Engineer: The target is NADH dehydrogenase [ubiquinone] 1 alpha subcomplex subunit 2 from Arabidopsis thaliana.

Target sequence: MAWRGSISKSMKELRILLCQSSPASAPTRTFVEKNYKDLKSLNPKLPILIRECSGVQPQMWARYDMGVERCVNLDGLTEPQILKALENLVKSGATKA

Starting minibinder: ELLIKELAKDMNLEELYREVEYYLDLYEKGKAGIRVALNLKHLAEELIKKSKEEKNDRYKDLIRRAKKVLKIYFGQ

The two are predicted to dock like this:
Amino acid sequence: MAWRGSISKSMKELRILLCQSSPASAPTRTFVEKNYKDLKSLNPKLPILIRECSGVQPQMWARYDMGVERCVNLDGLTEPQILKALENLVKSGATKA
Amino acid sequence: ELLIKELAKDMNLEELYREVEYYLDLYEKGKAGIRVALNLKHLAEELIKKSKEEKNDRYKDLIRRAKKVLKIYFGQ
Repeated sequence: MAWRGSISKSMKELRILLCQSSPASAPTRTFVEKNYKDLKSLNPKLPILIRECSGVQPQMWARYDMGVERCVNLDGLTEPQILKALENLVKSGATKA
Repeated sequence: ELLIKELAKDMNLEELYREVEYYLDLYEKGKAGIRVALNLKHLAEELIKKSKEEKNDRYKDLIRRAKKVLKIYFGQ
């Protein structure tokens, strides 16, 4: 899990959007509950913003240098798949791998 | 229990400031139910606490705005 300590080297900001009440956001909510503290500890300078919006599909946004942003739809993903999506965003950086 | 309440303890001042702004904007746009108001409350409380601990008064105007909204909503 070495990549979890390198997130701030890859992106400038991580945002996770979810609906607290919808079943579609439940895996994303659990992912955040289990991983937020560790991700912050390993990347203390990285803004990790958690945004609850009524009716929003769960999604993950990475902002890179030069204002480049990438979005991953988390709907239908399990917690391990959400973790993999984050890993992919970290390892590909601003340039799509 | 509210996800944001637990996460706020691990947020730094910049994150707290940006999250308080987000939920305050939702309230001001008329999109505030009890959940938005509770999230704003917990984030603002932590922002106040960490601002005092770090002796940082940069966010005093935002804190004042948040306190006004929370006083109106929760009837303090």

Analyst: All structures and outcomes discussed here are computed predictions, not laboratory measurements.

Engineer: The first step makes E15D and R18K in the binder's second helix. How does it fare?

Analyst: It is predicted to bind better and becomes the incumbent, the design that further mutations build on. D15 keeps the salt bridge to target K40 while touching fewer neighbors. K18 still pairs with target E13 and stays near target R63, but no longer crowds the target's positive R51. Binder N12 also gains a hydrogen bond to the backbone of target P44. Less charge repulsion may help, though neither mutation is tested alone.

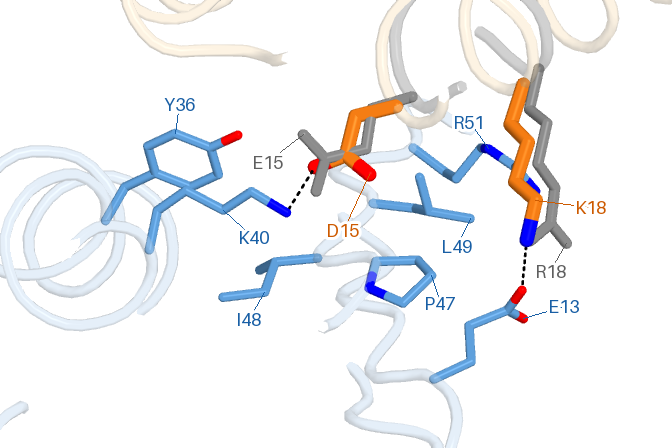
E15D and R18K near target E13, K40, L49 and R51, with old side chains gray, new ones orange and target residues blue. These views use one predicted model apiece and draw its polar contacts as dashes; the discussion ignores those that don't recur across predictions.

Engineer: What about D10Y, Y22F and R35N, one in each of the first three helices?

Analyst: Predicted affinity is higher, and all three carry forward. Y10 lies against target Y36 and K37 as the aspartate did, and its ring plausibly covers them better. F22 gives up a hydrogen bond to the backbone of target E52 but rests on target C53 as well as R51. N35 only grazes target Q20, where the arginine made firmer contact. The credit belongs to the group.

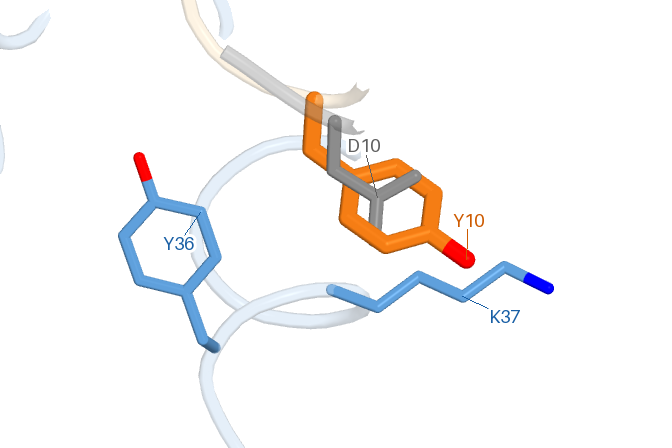
D10Y beside target Y36 and K37.

Engineer: And L2D in the first helix with L62A in the fourth?

Analyst: That ranks about the same, so the incumbent stays. L2 only brushes target Q20, R29 and E52, and D2 has no lasting contact. Position 62 engages the target in neither form, so both leucines seem to contribute little to the interface.

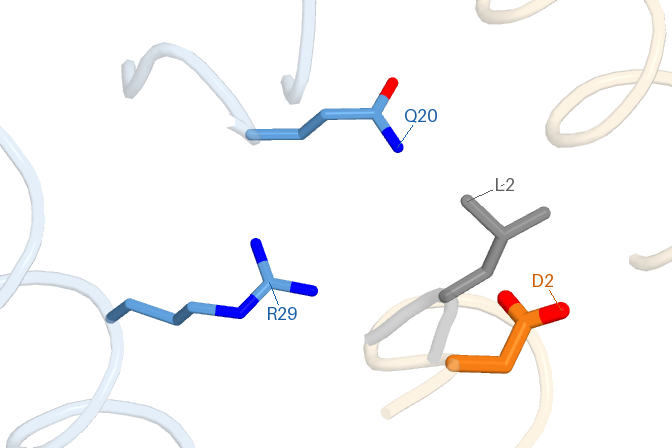
L2D near target Q20 and R29.

Engineer: What does Y23D do in the second helix?

Analyst: It is expected to be a far weaker binder and is dropped. Y23 hydrogen bonds to the target backbone at I50 and E52. With aspartate, the binder cannot be placed reliably, so there are no new contacts to compare. A short, charged side chain probably cannot replace the tyrosine's reach, bulk and donor hydroxyl.

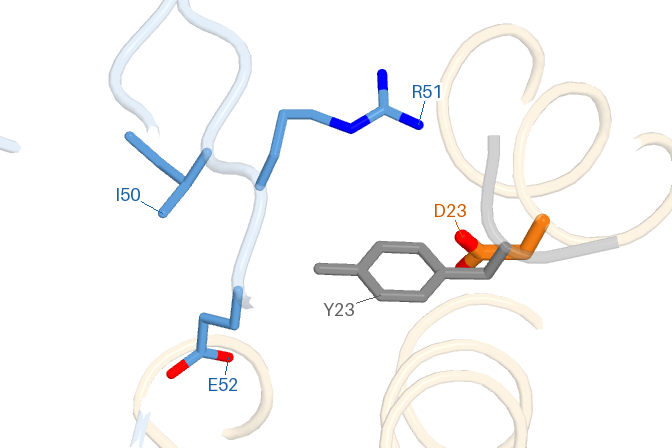
Y23D with target I50, R51 and E52.

Engineer: Suppose a step combines I4R and Y10D in the first helix with E19D in the second.

Analyst: It ranks worse, and the incumbent holds. R4 swaps hydrophobic contact with target I50 for a hydrogen bond to its backbone. D10 touches target Y36 but no longer K37. D19 keeps the salt bridge to target R51 and loses its bond to the I50 backbone. Poorer nonpolar packing along the first helix is a plausible cause, but the three effects are entangled.

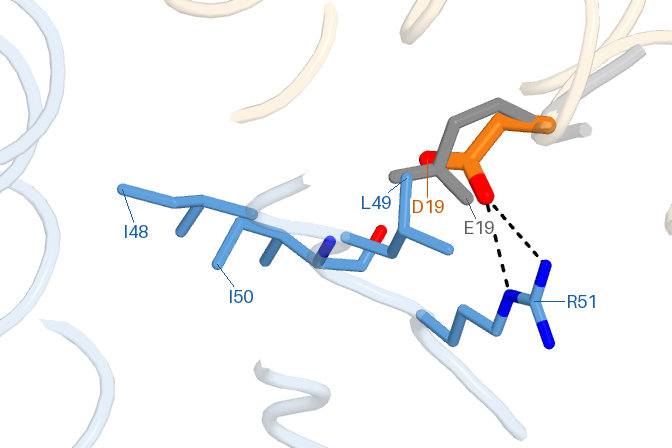
E19D among target I48, L49, I50 and R51.

Engineer: How about E1S, at the binder's amino terminus?

Analyst: It is expected to be a stronger binder and takes over as incumbent. E1 used its backbone to bond with target R29, whereas S1 hydrogen bonds to target E52 through both backbone and side chain. Binder N35 also gains bonds to E52. Removing a negative charge may let the terminus settle beside that glutamate.

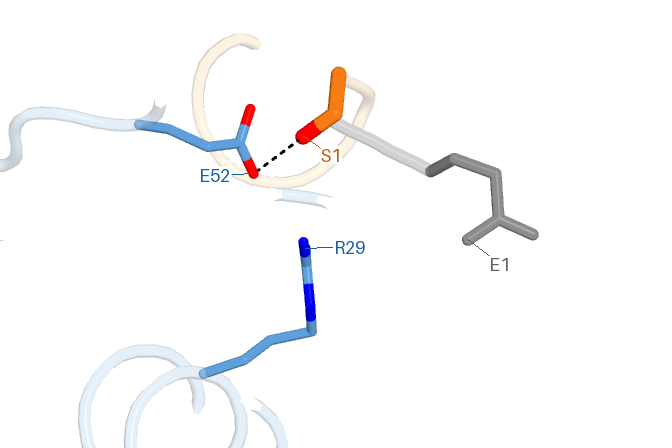
E1S with target R29 and E52, the old binder overlaid on the new pose.

Engineer: What happens with N35H in the third helix?

Analyst: Predicted affinity is essentially unchanged, and N35 stays. The asparagine hydrogen bonds to target Q20 and E52. Histidine lies against both but bonds only to E52, and binder S1 loses a bond there. The added packing may offset the lost polar contacts.

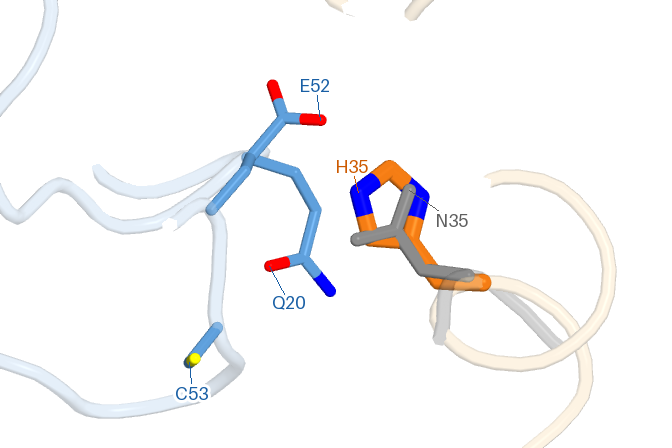
N35H beside target Q20, E52 and C53.

Engineer: And E19D on its own?

Analyst: It ranks slightly better and is kept. Like the glutamate, D19 pairs with target R51 and here bonds to the backbone of target I50, though it no longer leans on target L49. A shorter side chain may hold those bonds with less flexibility to lose. This also suggests that I4R or Y10D drove the earlier setback, although the background has since changed.

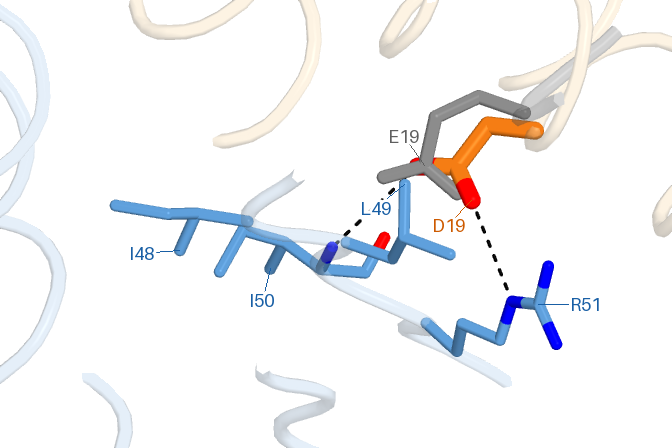
E19D facing target I48, L49, I50 and R51.

Engineer: What if that position turns hydrophobic, with D19L?

Analyst: It ranks about level, so D19 remains. Leucine gives up the bonds to target R51 and I50 and settles against target L49. Nonpolar contact apparently compensates, so the salt bridge seems replaceable.

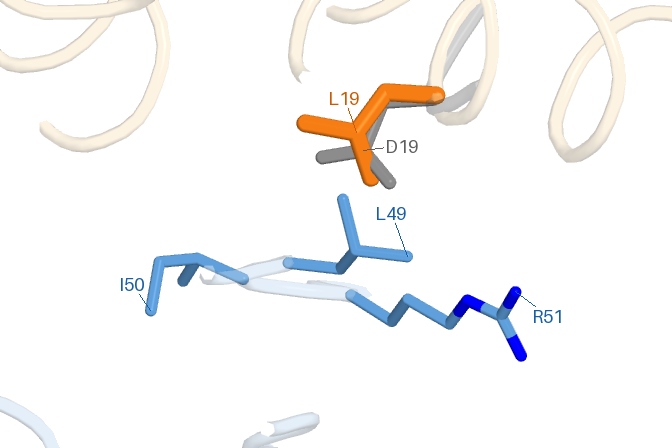
D19L with target L49, I50 and R51.

Engineer: How do I4N, N12Y and N35L do together?

Analyst: The variant is predicted to bind slightly worse and is set aside. N4 trades packing on target I50 and E52 for hydrogen bonds. Y12, in the loop after the first helix, touches target K40 and P44 but loses the bond to the P44 backbone. L35 exchanges its hydrogen bonds for contact with target Q20, C53 and S54. The small net loss cannot be assigned to one mutation.

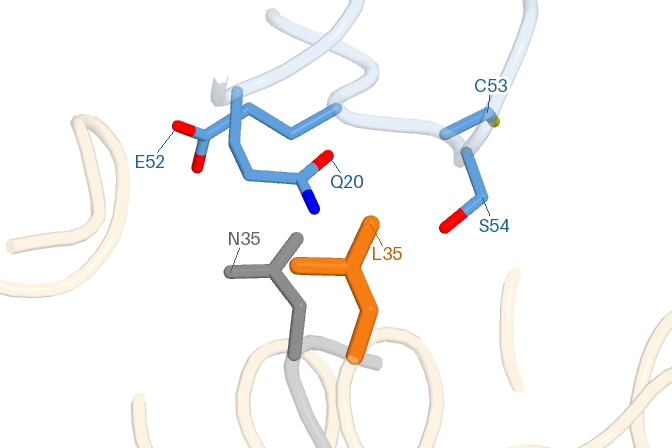
N35L near target Q20, E52, C53 and S54.

Engineer: What does L7V do in the first helix?

Analyst: It is predicted to bind about as well, and the incumbent keeps L7. Leucine spans target V32, Y36 and I50, while valine reaches only Y36. Binder L3 and M11 pick up V32 and I50 respectively, which may cover the gap.

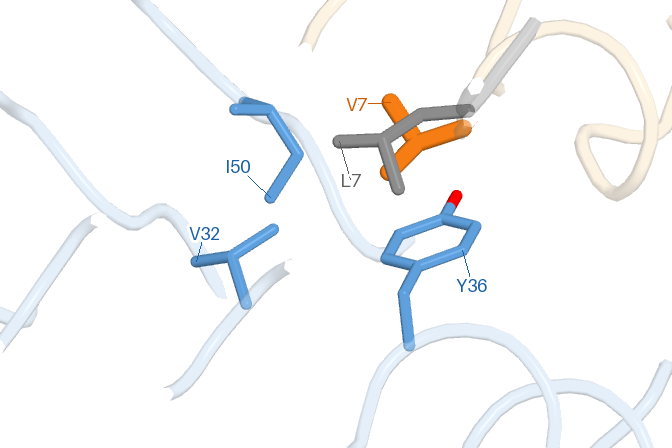
L7V against target V32, Y36 and I50.

Engineer: And L43Y in the third helix?

Analyst: The ranking hardly moves, so it is not adopted. L43 has no stable contact with the target, while tyrosine reaches the target backbone at I50. Meanwhile binder N35 loses hydrogen bonds to target Q20 and E52, perhaps canceling the new bond.

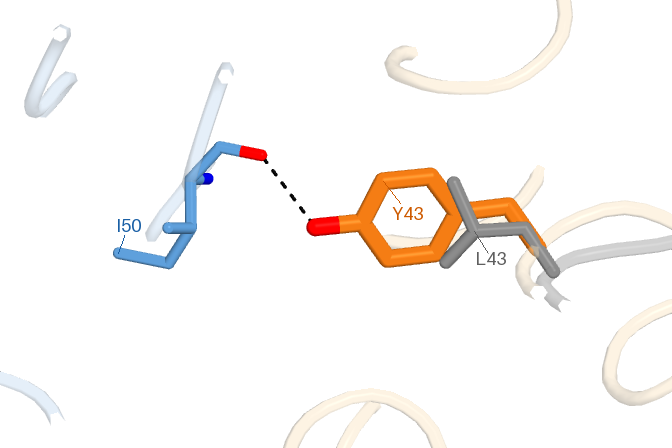
L43Y near target I50.

Engineer: What about restoring both glutamates, with D15E and D19E?

Analyst: Predicted affinity is lower, and the aspartates stay. The glutamates keep the salt bridges and backbone bonds and even add packing, including on target L49. However, binder M11 leaves target Y36, and binder N12 loses its bond to target P44. The longer side chains may displace that loop. Since position 19 alone had only a slight effect, position 15 probably contributes.

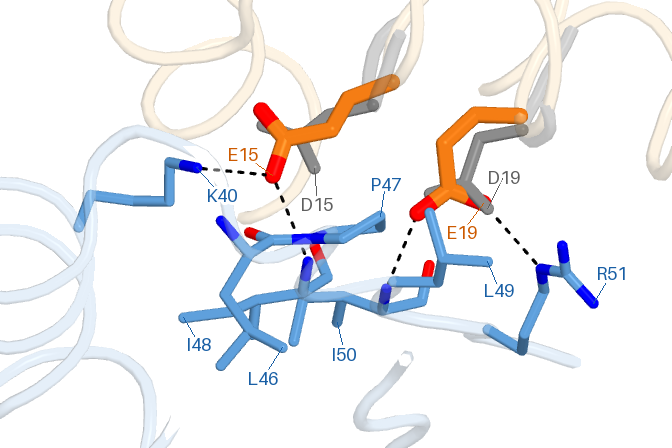
D15E and D19E with target K40 and the stretch from L46 to R51.

Engineer: How does N12F fare in that loop?

Analyst: It is predicted to bind worse, so N12 is retained. Phenylalanine touches target P44, but its ring cannot make the asparagine's hydrogen bond to that backbone. Binder S1 and N35 also lose bonds farther away. A preference for a small polar residue here would fit the N12Y step too.

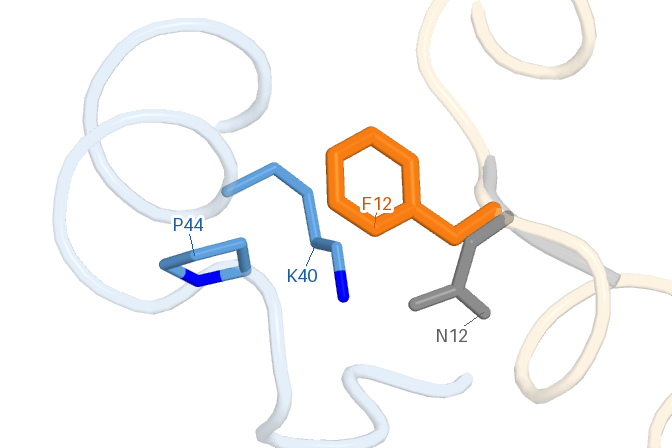
N12F beside target K40 and P44.

Engineer: Which design ranks best overall?

Analyst: The one carrying E1S, D10Y, E15D, R18K, E19D, Y22F and R35N. It ranks far better than the start, and its interface is predicted with confidence.

Final sequence: SLLIKELAKYMNLEDLYKDVEFYLDLYEKGKAGINVALNLKHLAEELIKKSKEEKNDRYKDLIRRAKKVLKIYFGQ

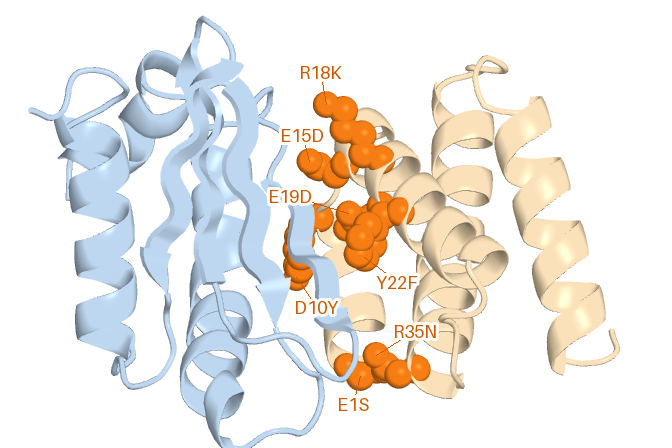
The whole final complex, with the target pale blue, the binder pale orange and side chains that differ from the start as orange spheres.

Engineer: So what does this target want from a binder?

Analyst: The predictions favor hydrogen bonds to the target's strand backbone at I48, I50 and E52, supplied by binder D15, D19, Y23 and N39. Small polar residues at binder positions 1 and 12 suit target E52 and P44, while position 35 accepts asparagine or histidine.

Short acids at binder positions 15 and 19 face target K40 and R51, though leucine serves about equally at 19, and binder K18 pairs with target E13. Hydrophobic binder residues at 4 and 7 cover target V32, Y36 and I50. Aromatic rings at 10 and 22, favored only as part of a group, rest on target Y36 and R51 respectively.

The predictions argue most strongly against aspartate at binder position 23. They also disfavor phenylalanine at 12, glutamate at 1, glutamates at both 15 and 19 and, less certainly, polar residues at 4. An added contact may bring nothing if existing ones are lost elsewhere.